The target was a bacterial mRNA interferase, with this sequence: MVAKHAYVPDRGDVVWLDFNPVRGHEQNGRRPAVIVSSKKYNAKSGLALVCPITSHAKGYPFEVEFKIKVVQGVILSDQIRGIDWMQRGVEKVGAVSKSVVTEVQDHVKKITSE

The starting antibody Fv, with its heavy chain (HC) and light chain (LC) each numbered sequentially: VH: EVQLVESGGGLIQPGGSLRLSCAASGLAQNEFLLSWVRQAPGKGLEWVSVINNSGNTAYADSVKGRFTISRDNSKNTLYLQMNSLRAEDTAVYYCARDSVNQPSWGQGTLVTVSS VL: DIQMTQSPSSLSASVGDRVTITCQASQDIYKELNWYQQKPGKAPKLLIYDASSLRTGVPSRFSGSGSGTDFTFTISSLQPEDIATYYCQQLYSDPDTFGQGTRLEIK

Structure prediction before any mutation:
């Protein structure tokens, strides 16, 4: 359950989080990611669907370019994953435009429906 | 708990240089965004510069070409190199953990640029 | 750069009054706006993020609303400890510009 006044991830938010907080090799894995699932779902479930962001574009068809503030790179639409945002200390660092979110959603639809 | 302590402020003549430091504790070494915000005496807040975890930077137009933000993740320290200082740069300089929902600010260090 | 126009520049009100401060952005910034409180000699403190979300631990008399270009910050019942200057800040794009501030005094 979400605590009163706690941040709830919203679709299009760019967040800073650790995808793999413990892997037995003492790796620090915090990375930026974009929230793809709705605020309503995220609040009720305690989960969020996210796509990671990387500065190393490869030119693959499911990469979505973006730039927000000092952050730029590509959203990896084909690496969507569920995370427990209540347990991971997710913090918001920006937001992408609605057109960027729509493009990511379209890629996810293609991947999951074809 | 995140704590940020700025240092390196002082009195300098126009055209001079200063380097501000911000020591952080309680931060993970890979904090995504760190920034400087300044406030001239009796005036409002002015965003100055930001640096991300990969070293990409952005600057306010008023300081571009004169100020350089940098970070040393091994020392958990943020820097602002200020060159070609002007009277208009007189301000309290705050370092900040630049988060939308969880920002942390230092208490600031005063820079006075006066002849 | 996105300009943030904050109104009023100052105001004076009595304990228990409802106080309203507005902020207008020069372009659509969606919900990407924060409100800060700053007391003399202190760093700013975040009260409200994303236009309307109250930061944990902030009293419920503080609230925010709006999206797009027009934003409102409200103190429902002014308390003596609310004497401060209040700032809005857009976080949609660099530079993350602030409004010029609203100085709030108790009558």
């Amino acid at each position: 359950m979400v605590a009163k006044h706690a941040y709830v991830p919203d679709r299009g938010d760019v967040v800073w989080l650790d995808f793999n907080p413990v892997r037995g090799h003492e790796q620090n894995g915090r990375r930026p990611a974009v929230i793809v699932s709705s605020k309503k779902y995220n609040a009720k479930s305690g989960l969020a669907l996210v796509c990671p962001i990387t500065s190393h574009a490869k030119g693959y068809p499911f990469e979505v370019e973006f730039k927000i503030k000092v952050v730029q790179g590509v959203i990896l639409s084909d690496q969507i994953r569920g995370i427990d945002w209540m347990q991971r200390g997710v913090e918001k660092v920006g937001a992408v435009s609605k057109s960027v979110v729509t493009e990511v959603q379209d890629h996810v639809k293609k991947i999951t429906s074809e | 708990e995140v704590q940020l302590v700025e240092s390196g402020g002082g009195l300098i003549q126009p055209g001079g240089s200063l380097r501000l430091s911000c020591a952080a504790s309680g931060l993970a070494q890979n904090e995504f965004l760190l920034s400087w915000v300044r406030q001239a005496p009796g005036k409002g807040l002015e965003w100055v510069s930001v640096i991300n975890n990969s070293g990409n930077t952005a600057y306010a137009d008023s300081v571009k070409g004169r100020f350089t933000i940098s970070r040393d993740n091994s020392k958990n320290t943020l820097y602002l190199q200020m060159n070609s200082l002007r009277a208009e740069d007189t301000a309290v300089y705050y370092c900040a953990r630049d988060s939308v929902n969880q920002p942390s600010w230092g208490q600031g260090t005063l820079v006075t640029v006066s002849s | 750069d996105i300009q943030m126009t904050q109104s009023p520049s100052s105001l004076s009100a009595s304990v228990g009054d409802r106080v309203t401060i507005t902020c207008q952005a020069s372009q659509d910034i969606y919900k990407e706006l924060n409100w800060y409180q700053q007391k003399p000699g202190k760093a700013p403190k975040l009260l409200i993020y994303d236009a309307s979300s109250l930061r944990t631990g902030v009293p419920s008399r503080f609230s925010g609303s709006g999206s797009g270009t027009d934003f409102t910050f409200t103190i429902s019942s002014l308390q003596p400890e609310d004497i401060a200057t209040y700032y809005c800040q857009q976080l949609y794009s660099d530079p993350d510009t602030f409004g010029q501030g609203t100085r709030l005094e108790i009558k």

All structures and binding effects described here were computed, not measured in a laboratory.

The first mutant changed HC alanine 58 to serine and LC aspartate 50 to glycine. The short version: likely much worse binding. HC Ala58 had only grazed the target's Val70, but LC Asp50 had packed against the target's Lys92 and formed a salt bridge with it. The mutant could not be placed on the target with confidence. Losing that charge pair was a plausible cause, though the two mutations came together, and the starting design remained the current lead.

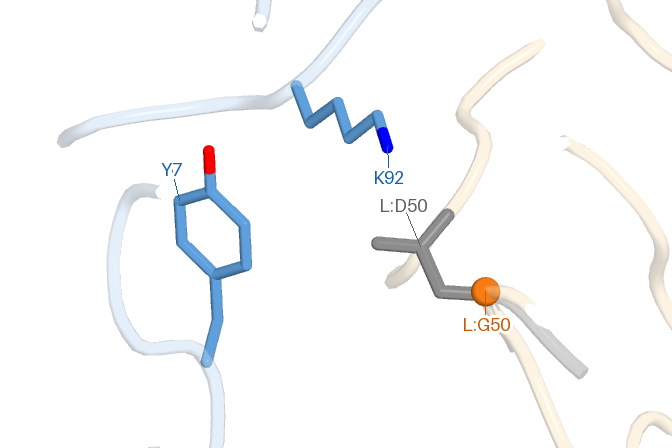
LC aspartate 50 to glycine near target Tyr7 and Lys92, with the old side chain in gray, the new in orange and target residues in blue. Only one of the repeated predictions is pictured each time, with dashes for its possible hydrogen bonds; some don't hold up in repeat predictions, and the text doesn't count them.

With HC valine 50 to tyrosine and HC asparagine 56 to arginine, the predicted grip on the target was far looser than before. HC Val50 had rested against target Val70, which HC Asn56 just brushed. No reliable binding pose emerged. Both replacements were much larger, so crowding around Val70 may have been the problem. Both were dropped.

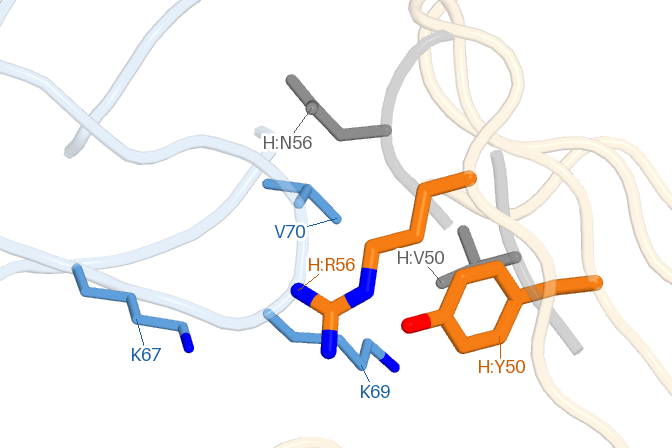
HC asparagine 56 to arginine and valine 50 to tyrosine, with target Lys67, Lys69 and Val70.

Next came LC aspartate 50 to serine, alone; relative to the current lead, predicted binding deteriorated sharply. Serine could hydrogen bond to target Lys92, but the salt bridge and packing were gone, and HC Asn101 lost its packing against target Tyr7. Removing a possible repulsion from target Asp13 did not compensate. Together with the glycine mutant, this suggested that Lys92 needed a negatively charged partner here, and the aspartate stayed.

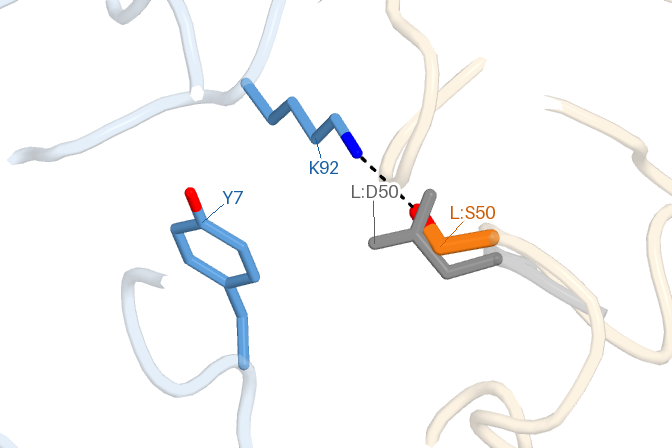
LC aspartate 50 to serine, with target Tyr7 and Lys92.

For LC aspartate 96 to glutamate, the verdict was likely better binding. The aspartate already made a salt bridge with target Lys69. Glutamate, one carbon longer, kept it and also packed against the lysine. The backbone of LC Leu91 gained a hydrogen bond to Lys69 too, while LC Glu32 lost contact with target Ala95. The extra reach probably let the charge pair settle more snugly. This mutant became the current lead.

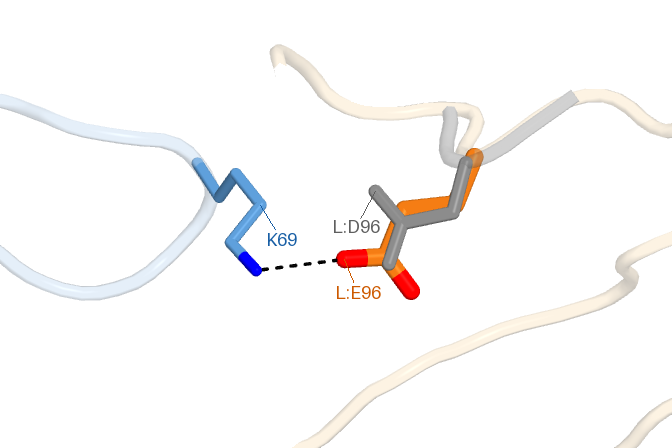
LC aspartate 96 to glutamate, with target Lys69.

Changing HC asparagine 101 to threonine left the modelled grip no tighter or looser than before. Threonine did both of asparagine's jobs, packing against target Tyr7 and hydrogen bonding to the backbone of target Lys92, and LC Glu32 regained its contact with Ala95. Either small polar residue seemed to serve, and the current lead kept asparagine.

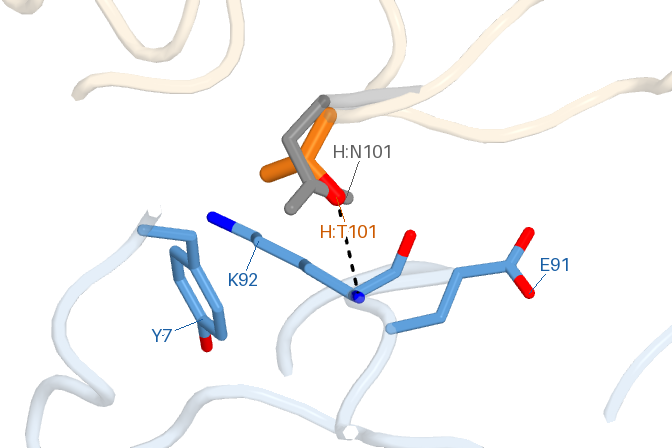
HC asparagine 101 to threonine, with target Tyr7, Glu91 and Lys92.

HC serine 54 to aspartate was paired with LC tyrosine 30 to arginine, and predicted binding improved. Neither old residue had a consistent target contact in the current lead. HC Asp54 only skimmed target Ser55, whereas LC Arg30 hydrogen bonded to the backbone of target Ala95 and Val96. Arginine's long side chain, tipped with hydrogen bond donors, suits exposed backbone carbonyls, making it the likelier contributor, although it was not tested alone. LC Lys31 lost a salt bridge to target Asp13. Both mutations joined the current lead.

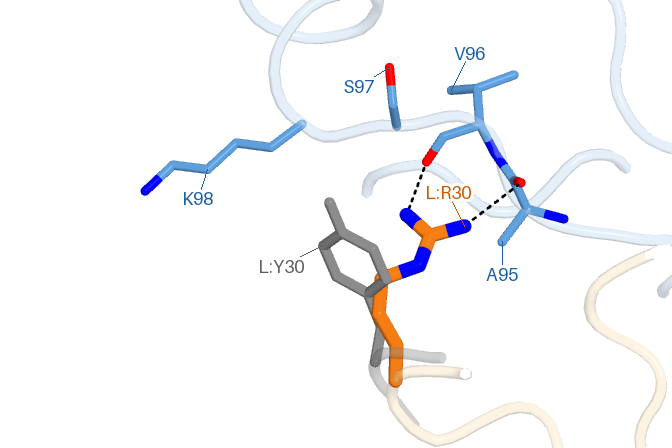
LC tyrosine 30 to arginine, with target Ala95, Val96, Ser97 and Lys98.

In brief, HC asparagine 30 to glycine with LC glutamate 96 to aspartate meant likely worse binding. Returning to aspartate kept the salt bridge to target Lys69 but gave up the packing. Glycine removed light contacts with target Trp16 and Gln27, and nearby HC Phe32 came away from target Pro32, Val71 and Val93. New hydrogen bonds from HC Ser99 and LC Tyr49 apparently could not offset these losses. The result fitted the earlier preference for glutamate, though glycine may also have loosened its loop. Neither was kept.

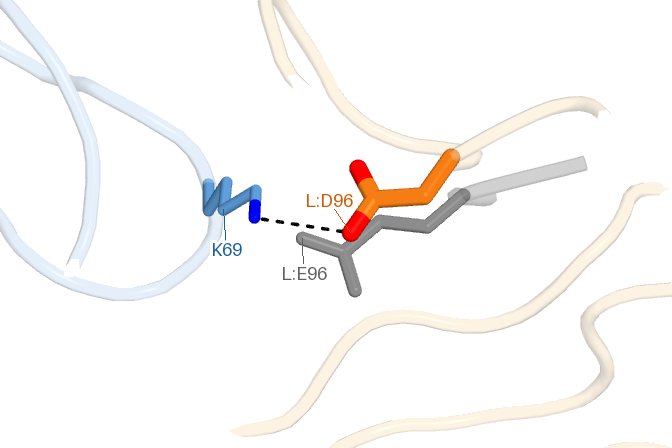
LC glutamate 96 to aspartate, with target Lys69.

The mutant with HC aspartate 54 to glutamate and HC alanine 58 to threonine was predicted to hold on about as tightly as before. The longer HC Glu54 turned a faint contact with target Ser55 into a hydrogen bond, while HC Thr58 grazed target Val70 just as alanine had. A hydrogen bond at an exposed edge often gains little over bonding to water, which may explain the flat result. The current lead stood.

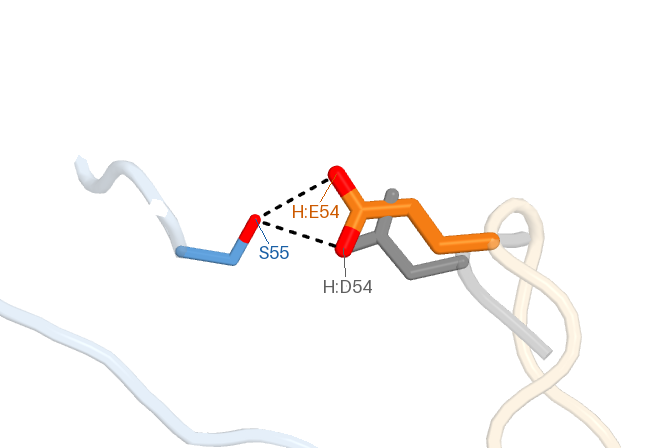
HC aspartate 54 to glutamate, with target Ser55.

After HC serine 99 to arginine and LC tyrosine 92 to methionine, computed binding deteriorated. Arginine kept serine's packing against target Glu91 and added a salt bridge, and LC position 92 stayed in marginal contact with target Lys69. However, HC Gln102 lost its hydrogen bond to the backbone of target Val90, and LC Leu91 lost its bond to Lys69. The new charge pair may have come at its neighbors' expense. Both mutations were discarded.

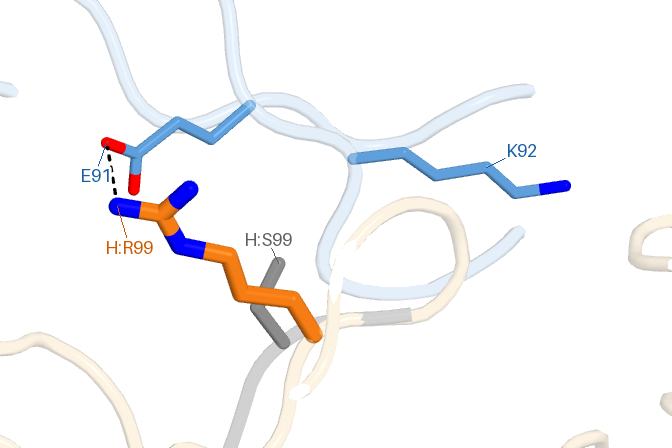
HC serine 99 to arginine, with target Glu91 and Lys92.

The short version for HC asparagine 52 to glutamine plus HC asparagine 56 to isoleucine: likely no change. HC Asn52 had hydrogen bonded to the backbone of target Val70, whereas glutamine merely brushed Val70, Val71 and Gln72. Isoleucine turned a light touch into hydrophobic packing against Val70, and HC Glu31 gained a salt bridge with target Arg30. Gains and losses may have cancelled, and the current lead was unchanged.

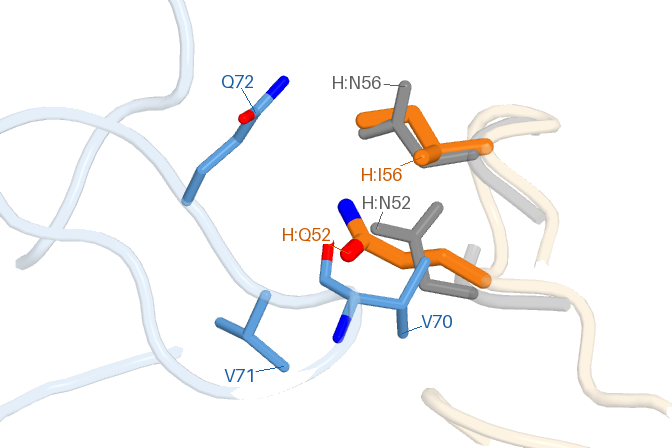
HC asparagine 56 to isoleucine and asparagine 52 to glutamine, with target Val70, Val71 and Gln72.

With HC asparagine 56 to proline and LC aspartate 94 to glycine, the expected grip was much looser. LC Asp94 had packed against target Lys69 and hydrogen bonded to the backbone of Val70; glycine did neither. Proline only grazed Val70. HC Phe32 again lost its packing with target Pro32, Val71 and Val93, despite new polar contacts from HC Asp98 and Ser99. Proline restricts a backbone and glycine frees it, so either could have disturbed the fit. Neither was carried forward.

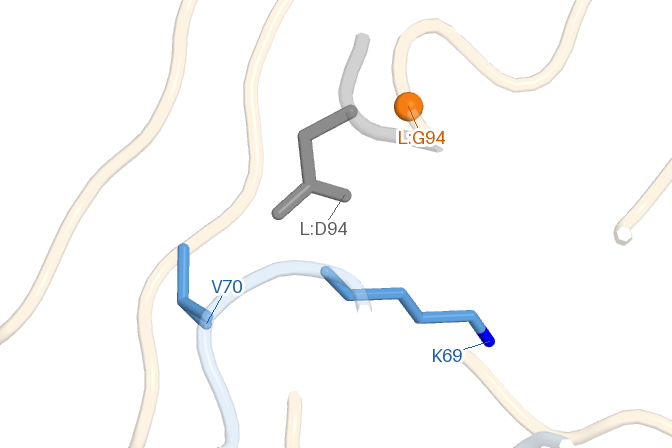
LC aspartate 94 to glycine, with target Lys69 and Val70.

HC asparagine 53 to lysine came with LC aspartate 94 to serine; against the current lead, predicted binding held about level. Serine retained only faint contact with target Lys69 and Val70, and LC Leu91 lost its bond to Lys69. Meanwhile, HC Lys53 extended asparagine's packing on target Trp16 to Pro32, and HC Asn101 and LC Tyr49 gained hydrogen bonds to the target backbone. LC Asp94 therefore looked replaceable, at least with gains elsewhere, but the current lead stayed as it was.

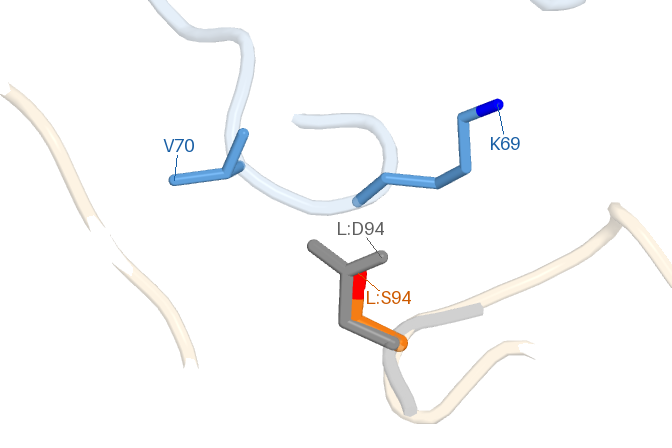
LC aspartate 94 to serine, with target Lys69 and Val70.

For HC phenylalanine 32 to leucine and HC asparagine 52 to serine, the outcome was likely better binding. Phenylalanine had packed against target Trp16, Pro32, Val71 and Val93; leucine kept only Trp16 and Val93. Serine gave up the hydrogen bond to the backbone of target Val70, but HC Asn56 took it over and packed against Val70 as well. The smaller side chains may have let the loops seat better, though the contacts did not fully explain the gain. This pair entered the current lead.

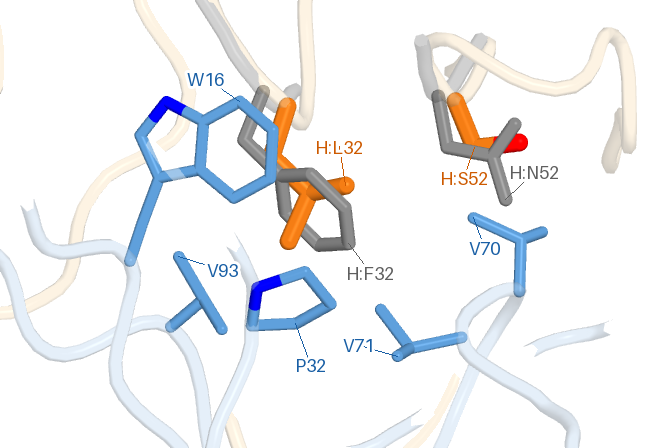
HC phenylalanine 32 to leucine and asparagine 52 to serine, with target Trp16, Pro32, Val70, Val71 and Val93.

Mutating HC leucine 33 to glutamate and HC glutamine 102 to valine made the modelled grip far looser. HC Leu33 had nestled against target Val71 and Val93. Glutamate hydrogen bonded to target Trp16 instead, and HC Leu32 lost its packing on Trp16 and Val93. Valine packed against target Glu91 but could not replace glutamine's hydrogen bond to the Val90 backbone. Putting a charge in a hydrophobic patch was probably costly, though the lost bond may have mattered too. Both were rejected.

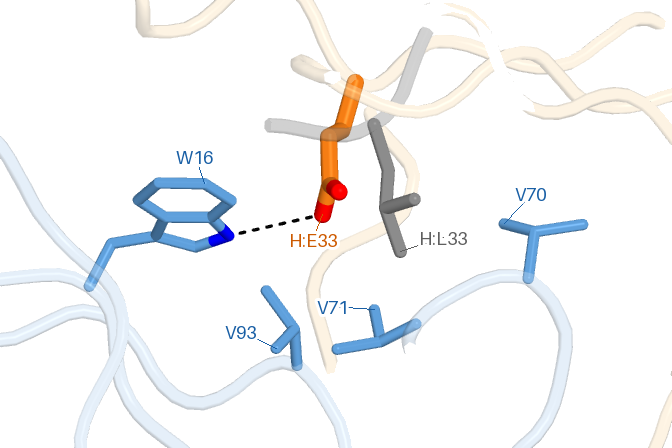
HC leucine 33 to glutamate, with target Trp16, Val70, Val71 and Val93.

With HC glutamine 29 to aspartate and LC threonine 56 to valine, computed binding was essentially unchanged. HC position 29 traded a backbone hydrogen bond to target Arg30 for packing against Asn28. Valine, lacking threonine's hydroxyl, lost the bond to the backbone of target His5 and lay loosely along Ala3 to Ala6. These contacts seemed to be negotiable, and the current lead remained.

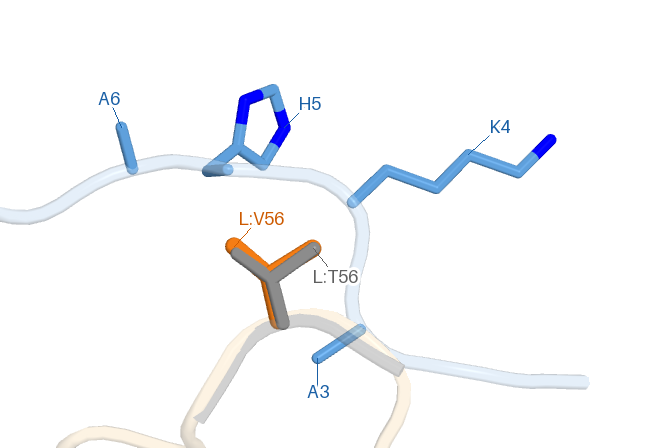
LC threonine 56 to valine, with target Ala3, Lys4, His5 and Ala6.

The summary for HC glutamate 31 to histidine: likely no change. Glutamate had formed a salt bridge with target Arg30 while sitting near the like-charged target Glu91. Histidine gave up the bridge but packed against Glu91 and hydrogen bonded to it. Between opposite target charges, this looked like an even trade, and glutamate was retained.

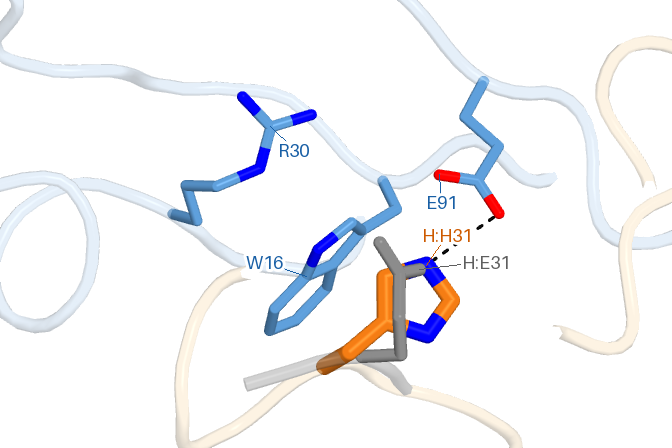
HC glutamate 31 to histidine, with target Trp16, Arg30 and Glu91.

The mutant carrying HC asparagine 101 to tyrosine and LC aspartate 94 to glutamine had a far looser predicted grip. Glutamine preserved aspartate's contacts with target Lys69 and Val70. Tyrosine spread across target His5, Tyr7, Glu91 and Lys92, and its hydrogen bond went to the backbone of Val90 rather than Lys92. HC Gln102 lost its own bond to Val90, and HC Ser99 came off Glu91. Since threonine had been tolerated at HC 101, the ring's bulk was the likelier culprit, though it was not isolated. Neither mutation was kept.

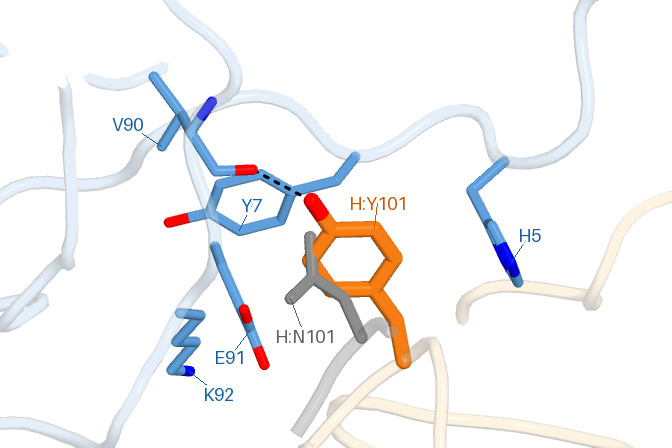
HC asparagine 101 to tyrosine, with target His5, Tyr7, Val90, Glu91 and Lys92.

HC serine 99 to lysine was combined with LC tyrosine 92 to lysine; relative to the current lead, predicted binding deteriorated. HC Lys99 reached beyond target Glu91 to Trp16 and Val93, while HC Leu33 lost its packing on Val93 and HC Gln102 its bond to Val90. As with arginine, a long side chain here seemed to displace useful contacts. Both mutants also replaced LC Tyr92, however, and this one put a positive charge in light contact with target Lys69, so the blame could not be assigned. The current lead stood.

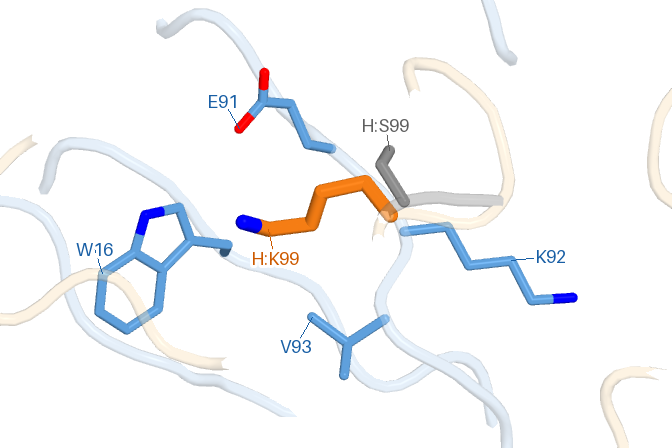
HC serine 99 to lysine, with target Trp16, Glu91, Lys92 and Val93.

The best design overall carried HC phenylalanine 32 to leucine, asparagine 52 to serine and serine 54 to aspartate, plus LC tyrosine 30 to arginine and aspartate 96 to glutamate. It had a confidently modelled interface and was predicted to bind far better than the starting antibody.

Its sequence was: VH: EVQLVESGGGLIQPGGSLRLSCAASGLAQNELLLSWVRQAPGKGLEWVSVISNDGNTAYADSVKGRFTISRDNSKNTLYLQMNSLRAEDTAVYYCARDSVNQPSWGQGTLVTVSS VL: DIQMTQSPSSLSASVGDRVTITCQASQDIRKELNWYQQKPGKAPKLLIYDASSLRTGVPSRFSGSGSGTDFTFTISSLQPEDIATYYCQQLYSDPETFGQGTRLEIK

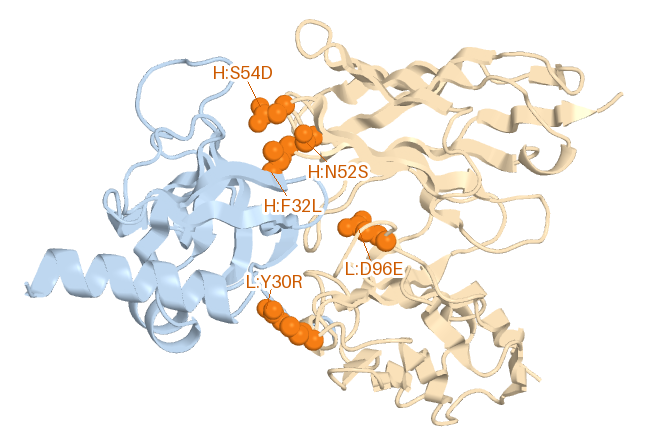
The whole final complex, with the target in pale blue, the binder in pale orange and side chains that differ from the start as orange spheres.

The predictions favored acidic partners for two target lysines. Lys92 paired with LC Asp50 and Glu32, and Lys69 was better served by glutamate than aspartate at LC 96. These had the clearest support, since LC 50 and LC 96 were each mutated alone. The target's hydrophobic patch of Trp16, Val71 and Val93 suited leucines at HC 32 and 33, while Val70 suited modest side chains such as HC Val50, Ser52 and Asn56.

The favored design also gripped the target's backbone, with HC Val100 and Asn101 at Lys92, HC Gln102 at Val90 and LC Arg30 at Val96, while HC Arg97 paired with the side chain of Glu91. Small polar residues suited HC 99 and 101. The predictions argued against neutralizing LC 50 and, less directly, against a charge at HC 33, bulky residues at HC 50, 99 or 101, and proline or glycine substitutions in the contact loops. Added contacts tended not to pay when they displaced a neighbor's packing or its hydrogen bond to the target backbone.